# Fitting a minibinder to a DUF5648 domain

The binder covers a patch of strands and loops, dotted with charged side chains, on a DUF5648 domain-containing protein from Leucoagaricus sp. SymC.cos. The 93-residue minibinder meets this surface with its third and fourth helices. All structures and changes in binding come from computation, not laboratory measurement.

Target sequence: MSNGVWNDHFYATSSPEIGAAGPGGFVEELPAGYVFLTQVPGTTPLYRCFFPAPANDHFHTANKAEFDEAVSNGCQPVEPVSGTIGFLYSRRVCGAIPLYRVYNPITMDHFYTSNKAERDTAVSSGGYKSEGIVGYVLRA

Starting binder: QKRQKRLEKMAKRLLKYLRAGSKESRKEAKKFLRETAKEMFEAEGVPKEEIELALDDLEDLLDMMADQVKEGDDAQVQRLMNQMMELAEVAMQ

In silico complex, binder last:
Amino acid sequence: MSNGVWNDHFYATSSPEIGAAGPGGFVEELPAGYVFLTQVPGTTPLYRCFFPAPANDHFHTANKAEFDEAVSNGCQPVEPVSGTIGFLYSRRVCGAIPLYRVYNPITMDHFYTSNKAERDTAVSSGGYKSEGIVGYVLRA
Amino acid sequence: QKRQKRLEKMAKRLLKYLRAGSKESRKEAKKFLRETAKEMFEAEGVPKEEIELALDDLEDLLDMMADQVKEGDDAQVQRLMNQMMELAEVAMQ
Repeated sequence: MSNGVWNDHFYATSSPEIGAAGPGGFVEELPAGYVFLTQVPGTTPLYRCFFPAPANDHFHTANKAEFDEAVSNGCQPVEPVSGTIGFLYSRRVCGAIPLYRVYNPITMDHFYTSNKAERDTAVSSGGYKSEGIVGYVLRA
Repeated sequence: QKRQKRLEKMAKRLLKYLRAGSKESRKEAKKFLRETAKEMFEAEGVPKEEIELALDDLEDLLDMMADQVKEGDDAQVQRLMNQMMELAEVAMQ
């Protein structure tokens, strides 16, 4: 059971009650950055759902229309059922940096990172295609 | 709205450059993007440091689009273009 951290490609802090990103939860081995567990000014919801077998793939987006389409295609927002797992910035503010999304159509796998060199390696050598910037996260 | 029309004009010209397919046309697209978006950001009073960071992200999105144009993935090109236009719009708010 998750305690508010992302177990695949992200990790998140506990919710900041006074509008600051607070440390909380636990660090996954491949941290992409921090998001807020409650909404603060300048942030937008980050949605997550799960594509079951054969993909077995977690999908993340800040675009509600994209999320709704994924759900209509079988993506399951089960933890939580709303799909909202946190809140991230929509632009570079407060030192936030881009969260990149890439997709490998052969393995049917999404990979998320705020490390541009890691993104570039996934695209050049890993069989991934860039899917742009999901939003802006706080540095680990 | 006038800003939206200017963004749409920029998008059309960027795609024309990218569809030409050469390294030179890709460099021209980057130059045009940075010049055009910078003028818009300055006109809206965006702080100088924020302008450069936004331009870097827009250029990164343009490089992603160039790769997808080369791959022939029109749906992904449109998705990335929409992200670029949205990012530029949000940067000016």

Each design makes replacements in the incumbent, the best binder so far, and they carry forward only if it becomes the new incumbent.

## Design 1

Binder Gln83, in helix 4, hydrogen-bonds to the backbone of target Glu131 and Ile133. What does Gln83Val do?

Predicted affinity falls sharply, and the binder cannot be placed reliably. Valine's side chain forms no hydrogen bonds, so an anchor is probably lost.

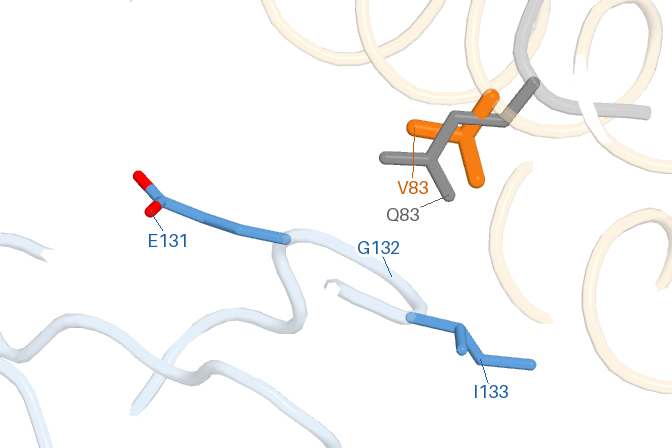
Gln83Val beside target Glu131, Gly132 and Ile133, with the old side chain gray, the new one orange and target residues blue. Throughout, dashed lines are the polar contacts of just the one model drawn; a bond that most other predictions lack is treated as absent in the text.

## Design 2

Binder Ala91, in helix 4, grazes target Arg91. How does Ala91Val fare?

It is predicted to improve binding, making this the incumbent. Valine also only brushes the arginine, so the contacts do not explain the gain.

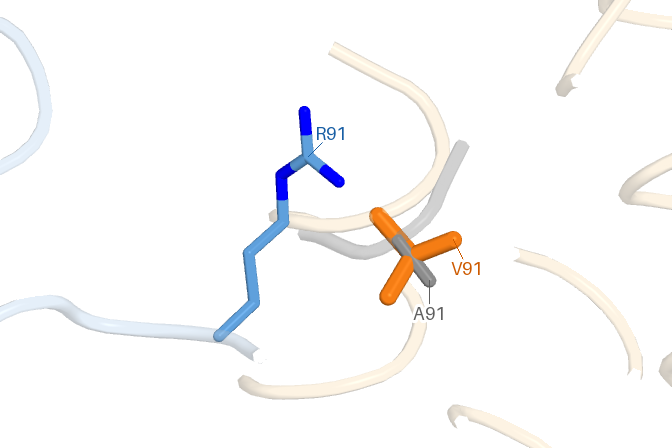
Ala91Val beside target Arg91.

## Design 3

Binder Glu50, in helix 3, forms a salt bridge with target Arg91. What follows from Glu50Arg?

The predicted effect is negative. Two positive charges now sit close together, which likely turns attraction into repulsion.

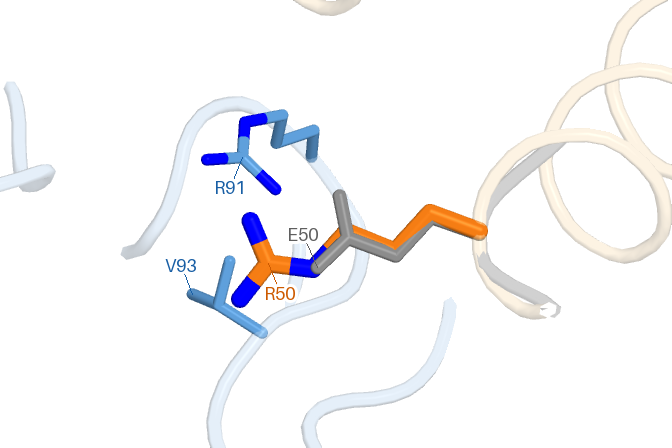
Glu50Arg with target Arg91 and Val93.

## Design 4

Binder Glu50 pairs with target Arg91, Gln68 in helix 3 skims target Lys129 and Ser130, and Val90 in helix 4 rests against target Ser90 and Arg91. What do Glu50Ala, Gln68Glu and Val90Phe do together?

Predicted affinity decreases greatly. Glu68 gains a salt bridge to target Lys129, and Phe90 keeps valine's neighbors while adding a backbone hydrogen bond to target Arg91. However, Ala50 has no salt bridge, and binder Gln76 stops leaning on target Glu131. These losses, or phenylalanine's bulk, may outweigh the gains, though no replacement can be singled out.

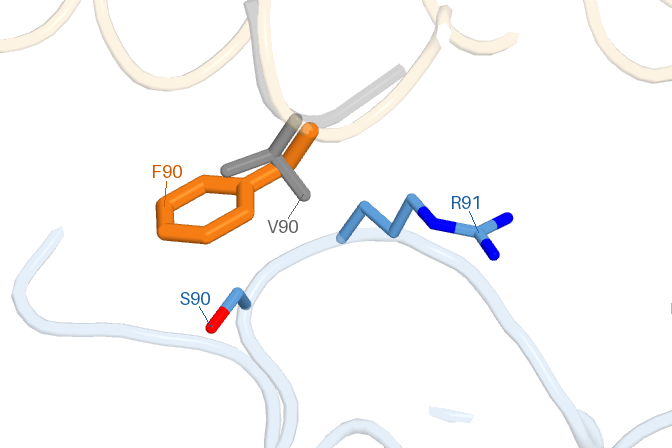
Val90Phe beside target Ser90 and Arg91.

## Design 5

Binder Glu71, in helix 3, pairs with target Lys129. In helix 4, Gln76 hydrogen-bonds to the target's Ser130 backbone and lies against its Glu131, while Val90 touches its Ser90 and Arg91. What comes of Glu71Asp, Gln76Met and Val90Ala?

Predicted affinity rises, and all three join Val91 in the new incumbent. Asp71 keeps the salt bridge, Met76 keeps the Glu131 contact without the hydrogen bond, and Ala90 nestles against target Arg91, making a backbone hydrogen bond to it. Elsewhere, binder Gln68 now bonds to the target's Ser130 backbone, and binder Arg79 touches target Glu66 and pairs with target Glu69. The helices may settle better, but the credit belongs to the combination.

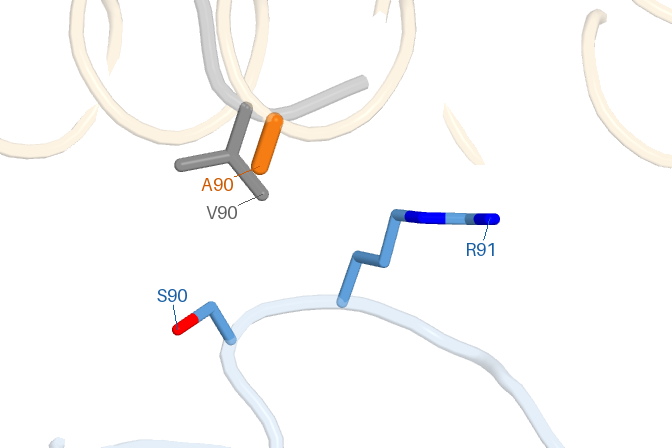
Val90Ala beside target Ser90 and Arg91.

## Design 6

Binder Gln68 and Gln83 hydrogen-bond to the target backbone at Ser130 and Ile133, respectively, and binder Ala90 engages target Arg91. How do Gln68Asn, Gln83Trp and Ala90Tyr fare?

They are predicted to impair binding severely, and no dependable arrangement of the complex emerges. Losing Gln83 is a plausible cause, as in design 1, although the shorter asparagine or bulky tyrosine could contribute.

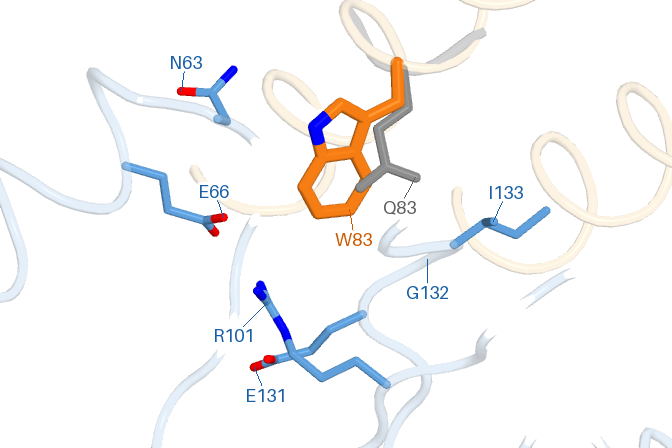
Gln83Trp overlaid on the incumbent's pose, with target Asn63, Glu66, Arg101 and Glu131 to Ile133.

## Design 7

Binder Asp56, in helix 3, has no lasting target contact. What does Asp56Glu do?

It is predicted to be neutral. Glutamate keeps the charge and likewise finds no steady partner. Binder Leu80 gains contact with target Glu131 while binder Arg79 eases off target Glu66, apparently with little net consequence.

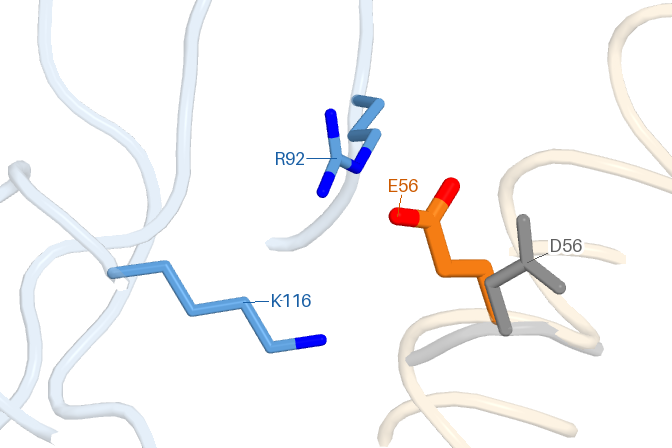
Asp56Glu with target Arg92 and Lys116.

## Design 8

Binder Gln68 hydrogen-bonds to the backbone of target Ser130. What happens with Gln68His?

Predicted affinity holds about steady. Histidine makes the same bond, which probably lets it stand in for glutamine, although binder Arg79 again eases off target Glu66.

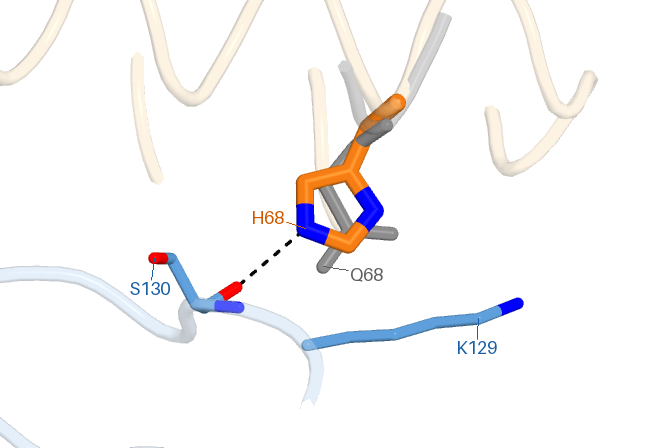
Gln68His beside target Lys129 and Ser130.

## Design 9

In binder helix 3, Glu50 pairs with target Arg91, Leu53 lies against target Arg92, and Asp56 has no regular partner. What do Glu50Asp, Leu53Tyr and Asp56Glu yield?

The predicted effect is negligible. Asp50 and Tyr53 preserve their predecessors' contacts, and Glu56 forms a salt bridge with target Arg92. Binder Leu80 meets target Glu131 and binder Glu86 hydrogen-bonds to target Asn63, but binder Ala90 loses its hold on target Arg91. Gains and losses may cancel.

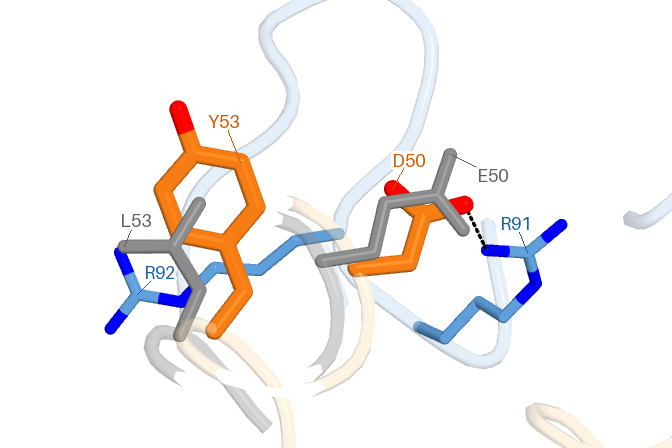
Glu50Asp and Leu53Tyr beside target Arg91 and Arg92.

## Design 10

Binder Lys9, in helix 1, makes no consistent target contact. How does Lys9Ser fare?

Predicted affinity is essentially unchanged, presumably because serine also stays out of the interface.

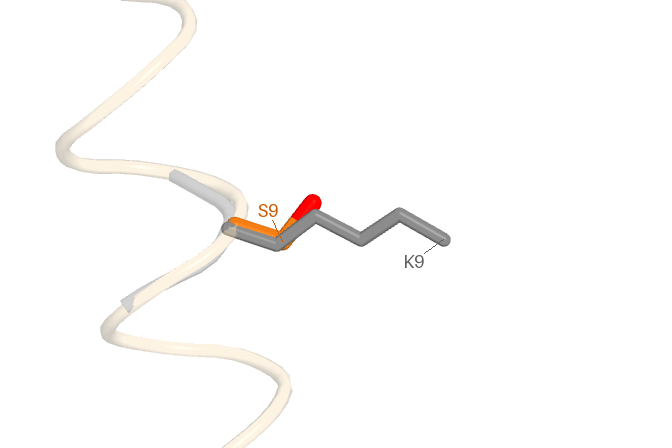
Lys9Ser, with no target residue near enough to draw.

## Design 11

Binder Glu35, in helix 2, lacks a steady target partner, whereas Glu50 pairs with target Arg91 and Gln68 bonds to the target's Ser130 backbone. What follows from Glu35Lys, Glu50Asp and Gln68His?

The combination is predicted to be neutral. Lys35 remains unengaged, His68 keeps the hydrogen bond, and binder Arg79 eases off target Glu66. Asp50 now only grazes target Arg91, suggesting that a nearby negative charge may suffice.

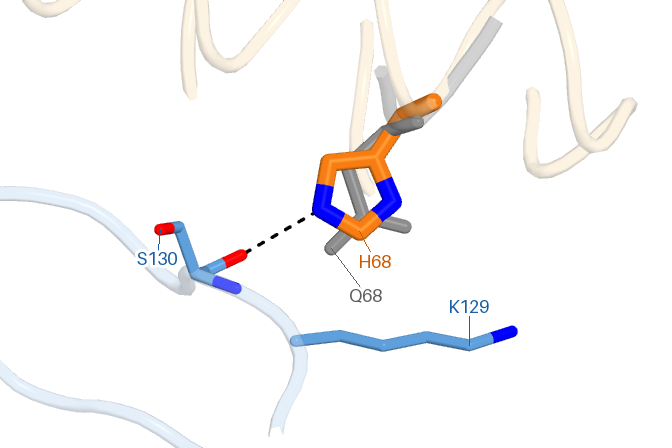
Gln68His with target Lys129 and Ser130.

## Design 12

Binder Ala11, in helix 1, has no persistent target contact. What does Ala11Ser do?

Predicted affinity hardly moves, probably because the added hydroxyl finds no target partner. Binder Leu80 and Arg79 change contacts as in design 7.

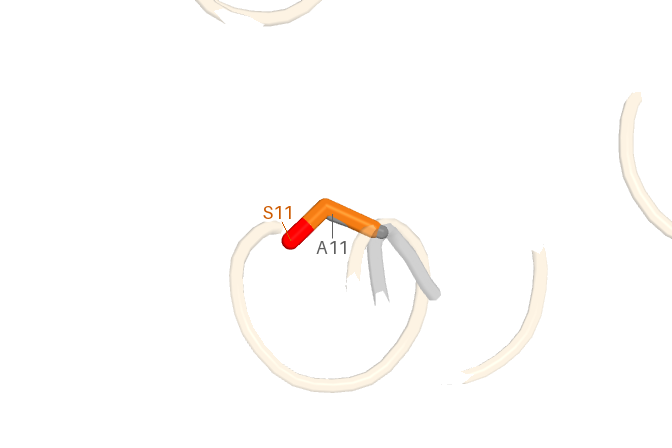
Ala11Ser, with no target residue close enough to show.

## Design 13

Binder Asp60, in helix 3, forms a salt bridge with target Arg119. What comes of Asp60His?

It is predicted to be strongly deleterious. His60 holds no lasting contact, the binder shifts position, and its Arg79 loses the salt bridge to target Glu69. Mostly uncharged histidine apparently cannot replace an acid that helps set the binder's placement.

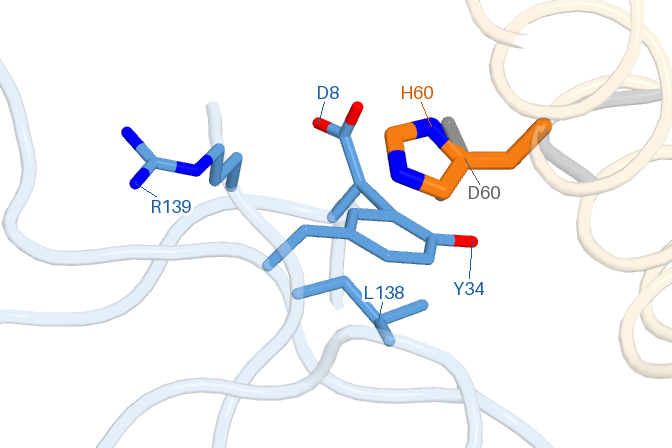
Asp60His, with the incumbent overlaid on this design's pose and target Asp8, Tyr34, Leu138 and Arg139 drawn.

## Design 14

Binder Glu8, in helix 1, has no regular partner on the target. How does Glu8Gln fare?

The predicted effect is neutral. Binder Leu80 picks up contact with target Glu131, but Gln8 stays unengaged, so the lost charge seems unimportant.

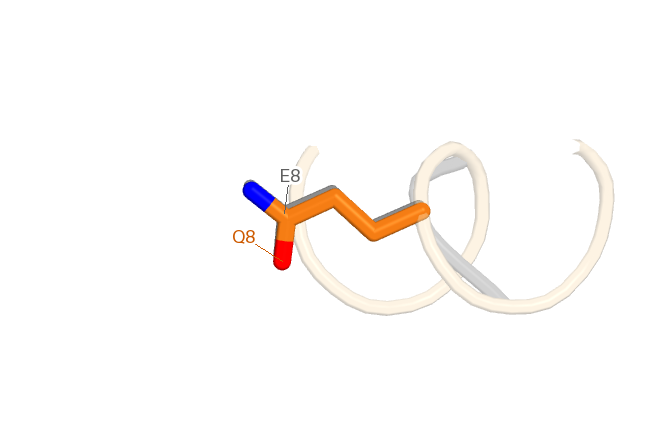
Glu8Gln, with no target residue within drawing range.

## Design 15

Binder Met76 rests against target Glu131. What happens with Met76Pro?

Predicted affinity falls steeply. Pro76 loses that contact, binder Arg79 trades target Glu66 and Glu69 for Glu131, and binder Met64 trades target Gly132 for Arg119. Proline lacks a backbone amide hydrogen and restricts the chain, so it may distort helix 4 as well as remove a contact.

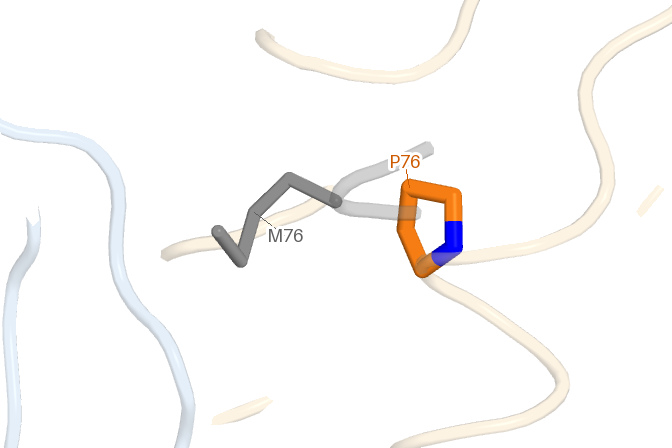
Met76Pro, with the incumbent overlaid on this design's pose and no target residue near enough to draw.

## Design 16

Binder Gln78, in helix 4, makes no sustained target contact. What does Gln78Tyr do?

Predicted affinity stays about level. Binder Leu80 meets target Glu131, but the new ring finds no steady partner, which likely explains why its bulk is tolerated.

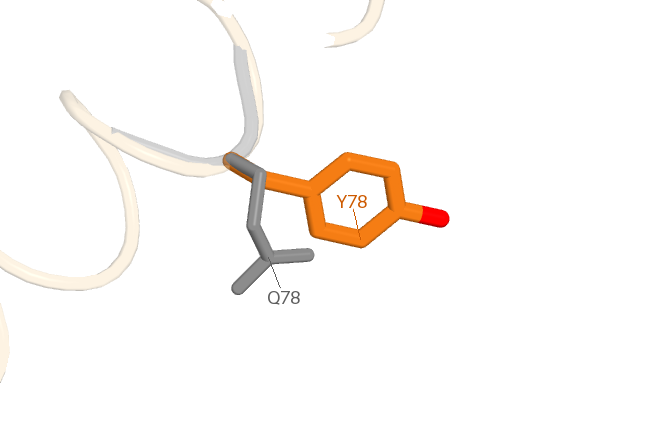
Gln78Tyr, with no target residue close enough to show.

## What this target wants from a binder

The overall best is design 5, which carries Glu71Asp, Gln76Met, Val90Ala and Ala91Val. Its interface is modelled with confidence, and it is predicted to bind far better than the starting binder.

Final binder: QKRQKRLEKMAKRLLKYLRAGSKESRKEAKKFLRETAKEMFEAEGVPKEEIELALDDLEDLLDMMADQVKDGDDAMVQRLMNQMMELAEAVMQ

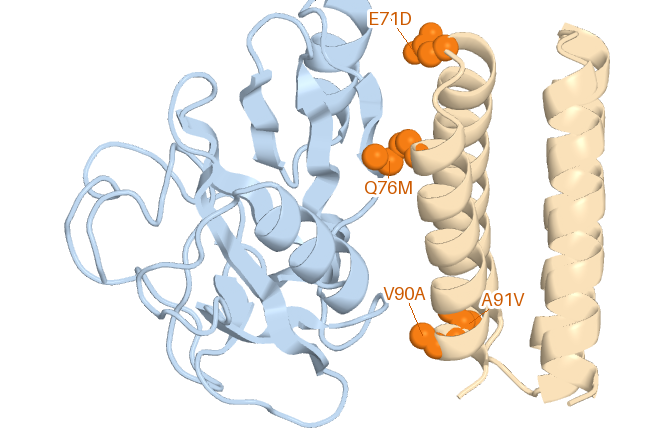
The final complex, with the target pale blue, the binder pale orange and side chains that differ from the start as orange spheres.

Along binder helix 3, the predictions favor acids at 50, 57, 60 and 71, facing target Arg91, Arg92, Arg119 and Lys129, respectively. Glutamine or histidine at 68 can bond to the target's Ser130 backbone. Binder Leu53 covers target Arg92, while nonpolar Leu61 and Met64 cover the strand surface around target Gly132. Positions 57, 61 and 64 are never varied, so their roles rest on contacts alone.

Along helix 4, the predictions favor glutamine at 83, bonding to the target's Ile133 backbone, and valine over alanine at 91. Met76 and a small Ala90 are supported as a set with Asp71. Also unvaried, binder Arg79 pairs with target Glu66 and Glu69, and binder Leu87 lies against target Arg91 and Tyr136.

The predictions argue against reversing the charge at 50, removing the acid at 60, placing proline at 76 or making 83 hydrophobic. Aromatic rings at 90 are suspect, though seen only alongside other replacements, and the replacements tried outside the interface offer no predicted gain.